The target was a response regulator from Pedobacter, possibly a single domain of the full protein. The site was a largely helical surface with adjoining loops, where a hydrophobic patch was bordered by charged side chains.

Target sequence: MRKKVHVVEDDEDIRFIIEFTLQDAGYDVSVSASAYDFKKHMVHHHPDLILMDIRLPDGDGLQLCKNLKEGSGTEEVPVILMSAHFPQHEMIDQYFANDFLSKPFELKTLLKRIEDHI

Starting antibody Fv: VH: QVQLLESGGGLVQPGRSLRLSCAASGFTLSDDSMHWVRQPPGKGLEWVSGSFFTGTKTVYADSVKGRFTISRDSAKNSLHLQMNSLRVEDTALYYCAKVTNIVLSDDYIDFNLDIWGQGTMVTVSS VL: AIRMTQSPSSLSASVGDRVTITCRASQSSSNSYNWYQQKPGKAPNLLIYAASKRASGVPSRFSGSGSGTDFTLTISSLQPEDFATYYCQQFYGLTMTFGGGTKVEIK

This is the structural model for those sequences.
């Protein structure tokens, strides 16, 4: 079975390109445009990796990552965070993210990081 | 250094077929988005088709969809455009072009054609 | 499909003039806008990318600006080598769309 990647990104154009790129690379891809849609998705689905933007229209990707890592049954799912600006570098570790990508980044870099963690 | 060289253009009659080639040197096609852009004589640029990333995904302009097929030949490190059912309005200089890197930024996606070949002329005429 | 309206289609100008070319997209997107310069008999060259960033080797007299659906290319002091045709371009939904072009000619 193909590995499953779930992408949380509110910008339609950016979300579409990420989804397309990962599908081309051979992943099974699902997407959420908001923290609400993400939480709803996770009730019934178990992705092999989560790629998440920190800034979401209705939530904070840092807090979502922390909740996943402290939660039952989701703590082992790798989480890669994306952001144009991290609030504080030392604060990232307290959210237990597996990796982070500081924008701007190349799509090739994203693919490599997913491969490294999935 | 990265270079693109188109070939296969010529004079053909309407309804016939032609296959264009674009030889790539200085890089391997498997990592890059590759495109065909045409320019009718005395007119502007028109995007024709794209082969994205590893070549699994392809996209076409409405004007050529169903008639043209873009493809890659990894053994030859080349991009191709199979043009079937040619029409007079397909007459143009056909450029091969590439996107070196696709960059995600906070507010935009950087996706631009930074390397171009010289073009190969296709003339469709009775 | 995105429509790109570029204006003017042509203009006449003298060396030293300030030239402004505009491009309007039929819808806004997060995909970047690019500008290309094409001299007669030559392939296009990337001039401006990401709406405002100059490609390698592009002189500082060239600048791009804009957001949403409205974008401009400005040449602050036109030089003899700048007489060319300029195209805007947008990438959206895996397709690319070029503007109709602006031919800049000697007055």

All structures and binding outcomes here are in silico predictions, not measurements. Binder residues carry the prefix H: (heavy chain) or L: (light chain), and target residues carry none. Numbering is sequential along each chain.

In the starting design, CDR-H3 lay against Ile14, Ile17, Phe105 and Leu107 and formed backbone-to-backbone hydrogen bonds with the last two. CDR-H2 covered Phe20 and hydrogen-bonded to Asp24, while H:Asp32 in CDR-H1 made a salt bridge with Lys108. The light chain touched residues from Asp11 to Phe20. Each trial was built on and compared with the baseline, the best design up to that point.

## Trial 1: H:K57Q

H:K57Q gave essentially no change in predicted binding. Glutamine at this CDR-H2 position rested on Phe20 and Asp24 just as lysine had, suggesting that the positive charge added little despite the nearby acid. The starting design remained the baseline.

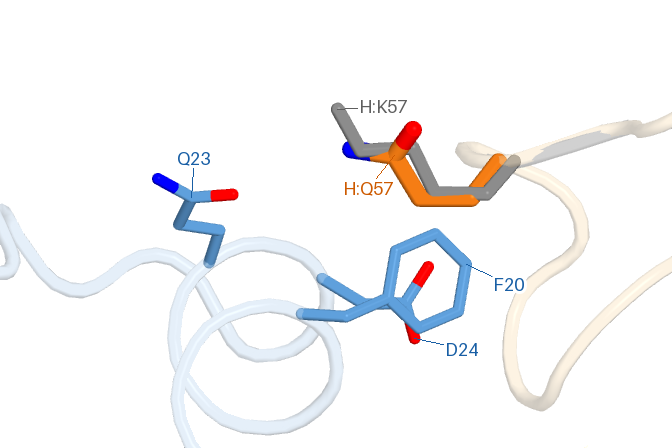
H:K57Q beside Phe20, Gln23 and Asp24, with the old side chain in gray, the new one in orange and target residues in blue. Dashes in these pictures mark polar contacts in a single prediction; a bond that most other predictions lack is treated as absent in the text.

## Trial 2: H:F53V

The H:F53V variant was predicted to be an equivalent binder. The CDR-H2 phenylalanine had packed against Phe20, Thr21, Asp24 and Leu107, whereas the smaller valine only grazed Thr21, Asp24 and Leu111. The ring apparently contributed less than its contacts implied. The baseline was unchanged.

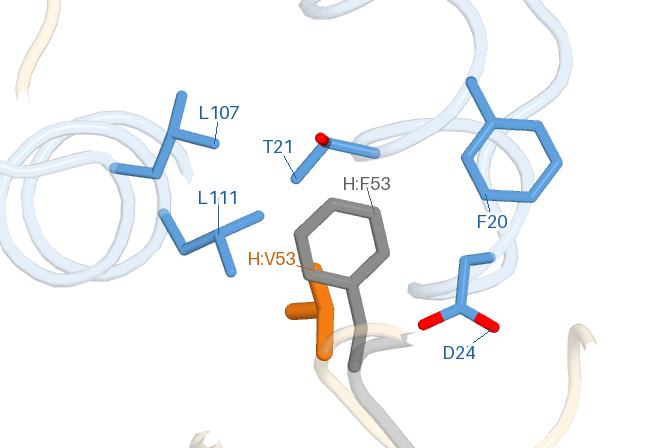
H:F53V with Phe20, Thr21, Asp24, Leu107 and Leu111.

## Trial 3: H:L104I

Per the model, H:L104I probably boosted affinity for the target. This CDR-H3 residue kept its packing against Ile14, Phe105 and Leu107 and its backbone hydrogen bond with Phe105, but lost Ile18. Elsewhere, H:Phe111 gained contact with Ile17, and L:Ser30 lost a hydrogen bond to Asp11. The contacts offered no clear explanation, though a β-branched side chain may favor the extended backbone suited to pairing with Phe105. The variant became the baseline.

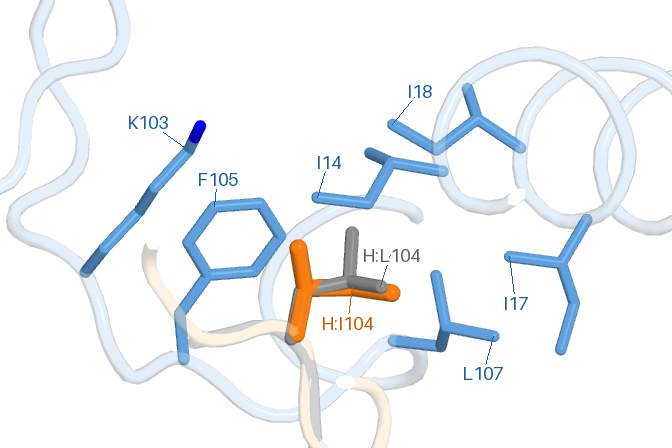
H:L104I among Ile14, Ile17, Ile18, Phe105 and Leu107.

## Trial 4: H:V103A and L:L94M

H:V103A with L:L94M gave a worse predicted binder. In CDR-H3, valine had packed against Pro104 and Phe105, while alanine only brushed Phe105 and Glu106. In CDR-L3, methionine kept leucine's contacts with Phe16, Ile17 and Phe20. New heavy-chain contacts with Lys108 and Leu111 did not compensate. Lost valine packing was a plausible cause, but neither substitution was tested alone. Both were dropped.

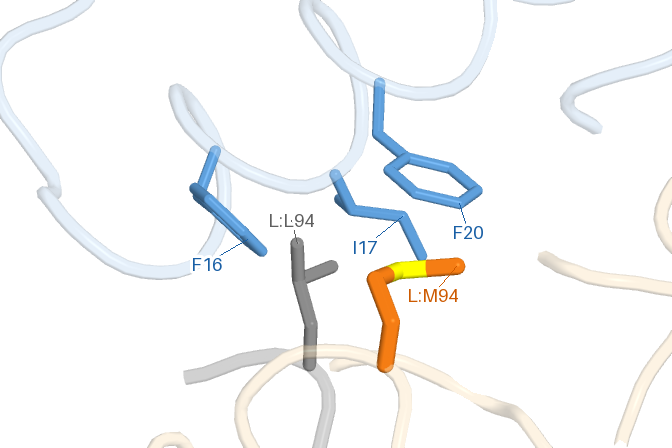
L:L94M beside Phe16, Ile17 and Phe20.

## Trial 5: H:F111L

For H:F111L, the computed verdict was an equivalent binder. Leucine at this CDR-H3 position lost the ring's contact with Ile17 and found no lasting replacement. L:Phe91 also lost Ile17, so both aromatic contacts seemed dispensable here. The baseline kept phenylalanine.

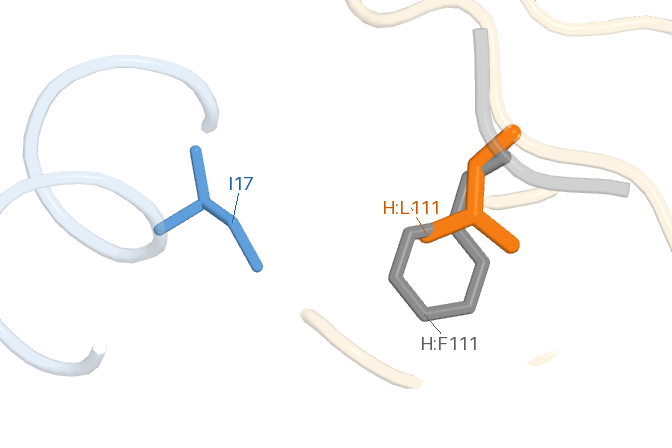
H:F111L beside Ile17.

## Trial 6: H:I104D

According to the model, H:I104D probably lowered affinity sharply. Isoleucine had sat against Ile14, Phe105 and Leu107, with its backbone bonded to Phe105. The variant could not be placed reliably on the target, leaving its contacts unknown. Removing water from a carboxylate to set it among nonpolar side chains is costly, which likely explained the result. Isoleucine was retained.

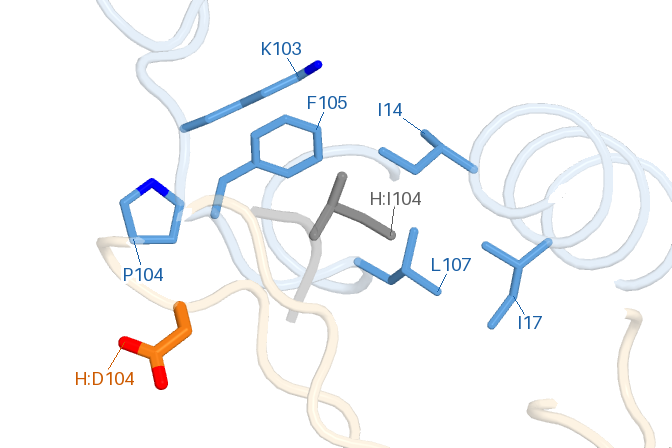
H:I104D laid onto the baseline's pose, with Ile14, Ile17, Phe105 and Leu107.

## Trial 7: H:I109Y

H:I109Y made a worse binder in the prediction and was discarded. Both side chains at this CDR-H3 position touched Asp13, Ile14 and Ile17. With tyrosine, however, H:Phe111 and L:Phe91 lost Ile17, and H:Lys57 lost Gln23. The same Ile17 losses had been tolerated in trial 5, so the bulky, more polar ring may itself have fitted poorly.

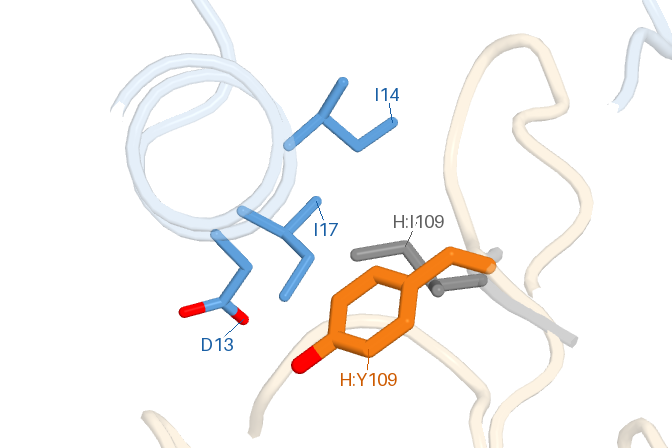
H:I109Y with Asp13, Ile14 and Ile17.

## Trial 8: H:T54S

The H:T54S variant was modelled as an equivalent binder. Serine preserved this CDR-H2 residue's hydrogen bonds to Asp24 and added one to the Asp24 backbone. Bonds also appeared from H:Asp31 to Lys108 and from L:Ser30 to Asp11, without evident benefit. A small hydroxyl-bearing side chain seemed sufficient, and threonine stayed in the baseline.

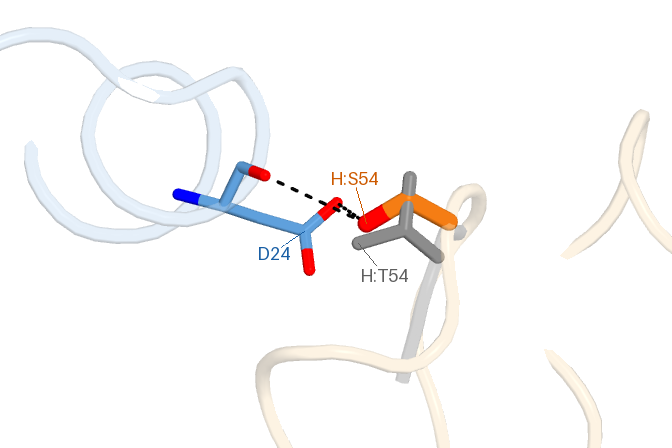
H:T54S beside Asp24.

## Trial 9: L:Y92M

Per the model, L:Y92M probably did not alter affinity. The CDR-L3 tyrosine had leaned on Asp13, which methionine scarcely reached, and H:Asp31 gained a backbone hydrogen bond to Lys108. Packing a ring against this acidic residue was apparently worth little. The substitution was not carried forward.

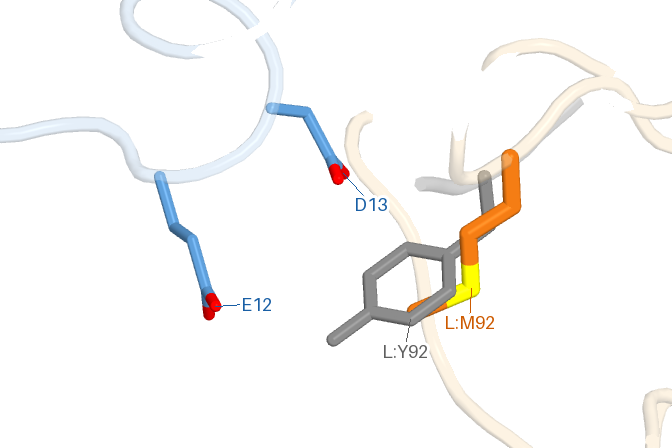
L:Y92M with Glu12 and Asp13.

## Trial 10: L:G93R

L:G93R gave a better predicted binder. Glycine in CDR-L3 had offered only a backbone hydrogen bond to Asp13. Arginine formed salt bridges with Glu12 and Asp13 and packed against Glu12 and Phe16. Elsewhere, H:Thr100 gained a backbone hydrogen bond to Lys108, H:Thr56 lost one to Asp24, and L:Tyr92 lost its packing on Asp13. A long, positive side chain likely suited the adjacent acids, and the variant became the baseline.

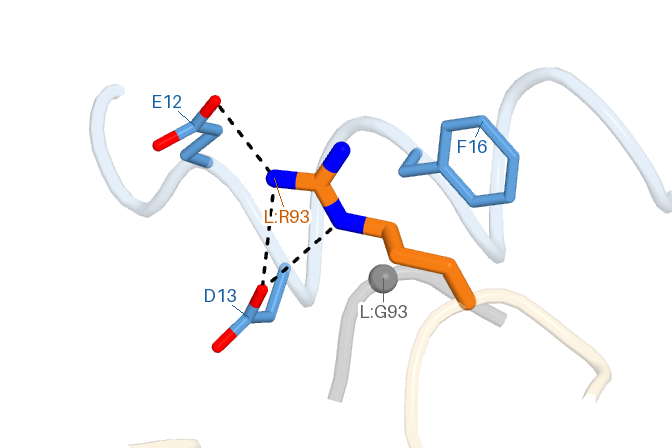
L:G93R with Glu12, Asp13 and Phe16.

## Trial 11: H:I102L

For H:I102L, the computed verdict was an impaired binder. Leucine kept this CDR-H3 position's packing and backbone hydrogen bond with Leu107 and also reached Ile17, but H:Thr100 lost its bond to Lys108. As at H:Ile104, β-branching may have helped shape the loop, outweighing an added contact. Isoleucine was kept.

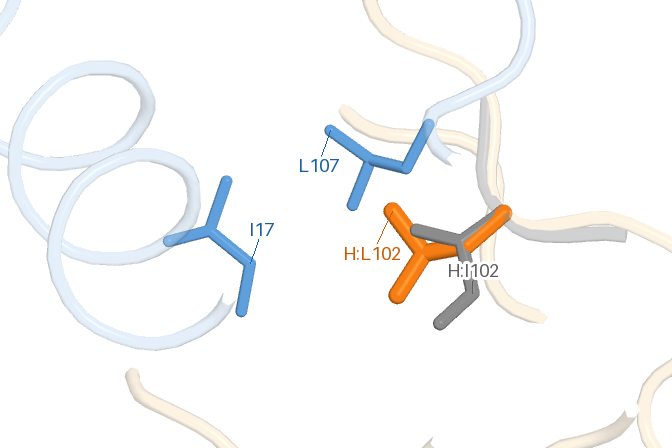
H:I102L with Ile17 and Leu107.

## Trial 12: H:F53H

The model indicated that H:F53H probably left affinity unchanged. Phenylalanine had contacted Phe20, Thr21 and Asp24, while histidine made only a glancing contact with Asp24. Together with trial 2, this suggested a position tolerant of smaller or more polar residues. The baseline stood.

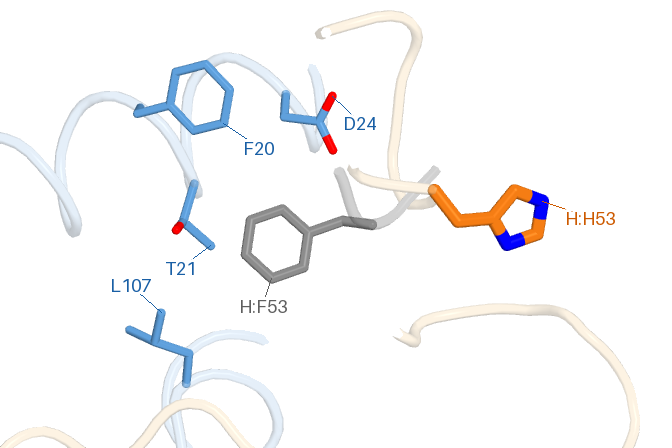
H:F53H with Phe20, Thr21, Asp24 and Leu107.

## Trial 13: H:F52M and H:K57T

H:F52M with H:K57T produced no appreciable change in predicted binding. In CDR-H2, methionine traded phenylalanine's contact with Phe20 for one with Asp24. Threonine kept lysine's contacts with Phe20 and Asp24 but lost Gln23, and H:Thr56 regained its backbone bond to Asp24. The substitutions may have been individually neutral or may have offset each other. Neither was adopted.

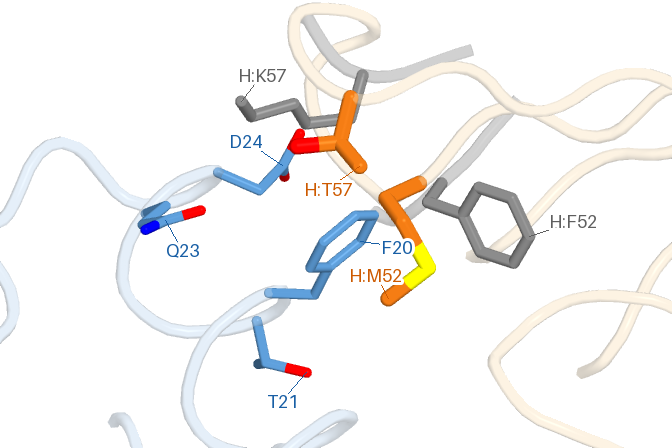
H:F52M and H:K57T with Phe20, Thr21, Gln23 and Asp24.

## Trial 14: H:F52W and L:Y92D

The variant combining H:F52W and L:Y92D was predicted to be an improved binder. Where phenylalanine had touched only Phe20, tryptophan spanned Ile17, Phe20, Thr21 and Asp24 and hydrogen-bonded to Thr21. L:Tyr92 had been only just in reach of Asp13, and its replacement made no persistent target contact. H:Phe53 gained packing against Leu107 and Leu111, as did H:Thr54 against Asp24, while H:Thr56 lost a hydrogen bond to Asp24.

The indole's broad face and NH donor offered a plausible explanation, but the effects of the two substitutions were not separated. Both entered the baseline.

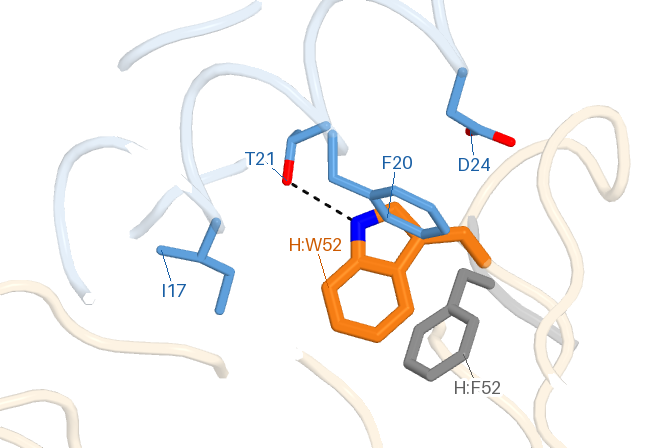
H:F52W with Ile17, Phe20, Thr21 and Asp24.

## Trial 15: H:S105P

Per the model, H:S105P probably lowered affinity by a large margin. The CDR-H3 serine had only skimmed Ile14, Lys103 and Pro104, and proline still skimmed the last two. H:Asp106 lost Ala84, and L:Asp92 came close to the like-charged Asp13, although L:Ser30 gained a hydrogen bond to Asp13. These shifts hardly explained so large an effect. Proline restricts the backbone and lacks an amide hydrogen, so it may have strained the loop beside H:Ile104. Serine was retained.

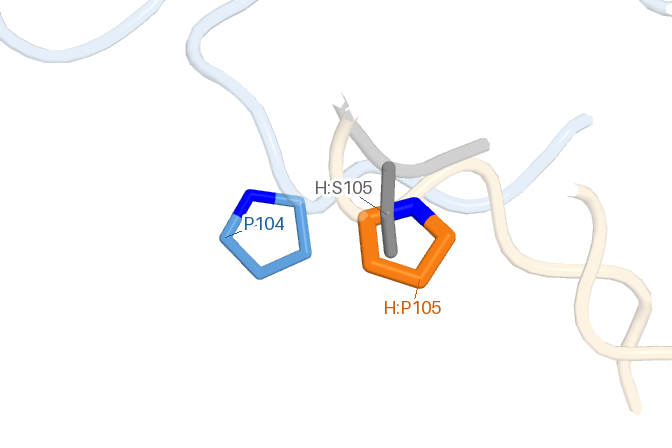
H:S105P beside Pro104.

## The resulting design

The best design came from trial 14 and carried H:F52W, H:L104I, L:Y92D and L:G93R. It was predicted to bind far better than the starting design, and its interface was modelled with confidence.

Final sequence: VH: QVQLLESGGGLVQPGRSLRLSCAASGFTLSDDSMHWVRQPPGKGLEWVSGSWFTGTKTVYADSVKGRFTISRDSAKNSLHLQMNSLRVEDTALYYCAKVTNIVISDDYIDFNLDIWGQGTMVTVSS VL: AIRMTQSPSSLSASVGDRVTITCRASQSSSNSYNWYQQKPGKAPNLLIYAASKRASGVPSRFSGSGSGTDFTLTISSLQPEDFATYYCQQFDRLTMTFGGGTKVEIK

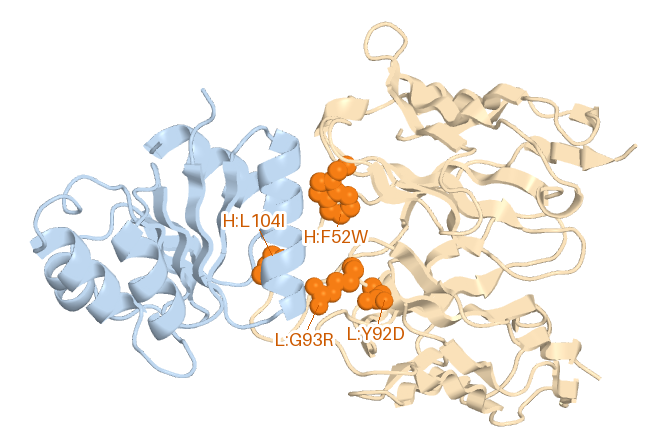
The whole final complex, with the target in pale blue, the binder in pale orange and side chains that differ from the start as orange spheres.

## What the target wanted from a binder

The predictions favored β-branched, hydrophobic CDR-H3 side chains over Ile14, Ile17, Pro104, Phe105 and Leu107. H:Ile102 and H:Ile104 combined packing with backbone hydrogen bonds, and each outperformed leucine. H:Ile109 was preferred to tyrosine, while support for H:Val103 came only from a paired substitution.

Around this patch, the predictions favored L:Arg93 opposite Glu12 and Asp13. They also favored H:Trp52 along the helix from Ile17 to Asp24, though it was tested only with L:Asp92. A small hydroxyl-bearing residue, H:Thr54 or serine, served at Asp24. The salt bridge from H:Asp32 to Lys108 was present in both the starting and final designs but was not probed. H:Phe53, H:Lys57, H:Phe111 and L:Tyr92 tolerated the single substitutions tried, with no predicted gain.

The predictions argued most strongly against aspartate in place of H:Ile104, which would put charge on the hydrophobic patch, and against proline in place of the neighboring H:Ser105, even though that serine made little contact with the target.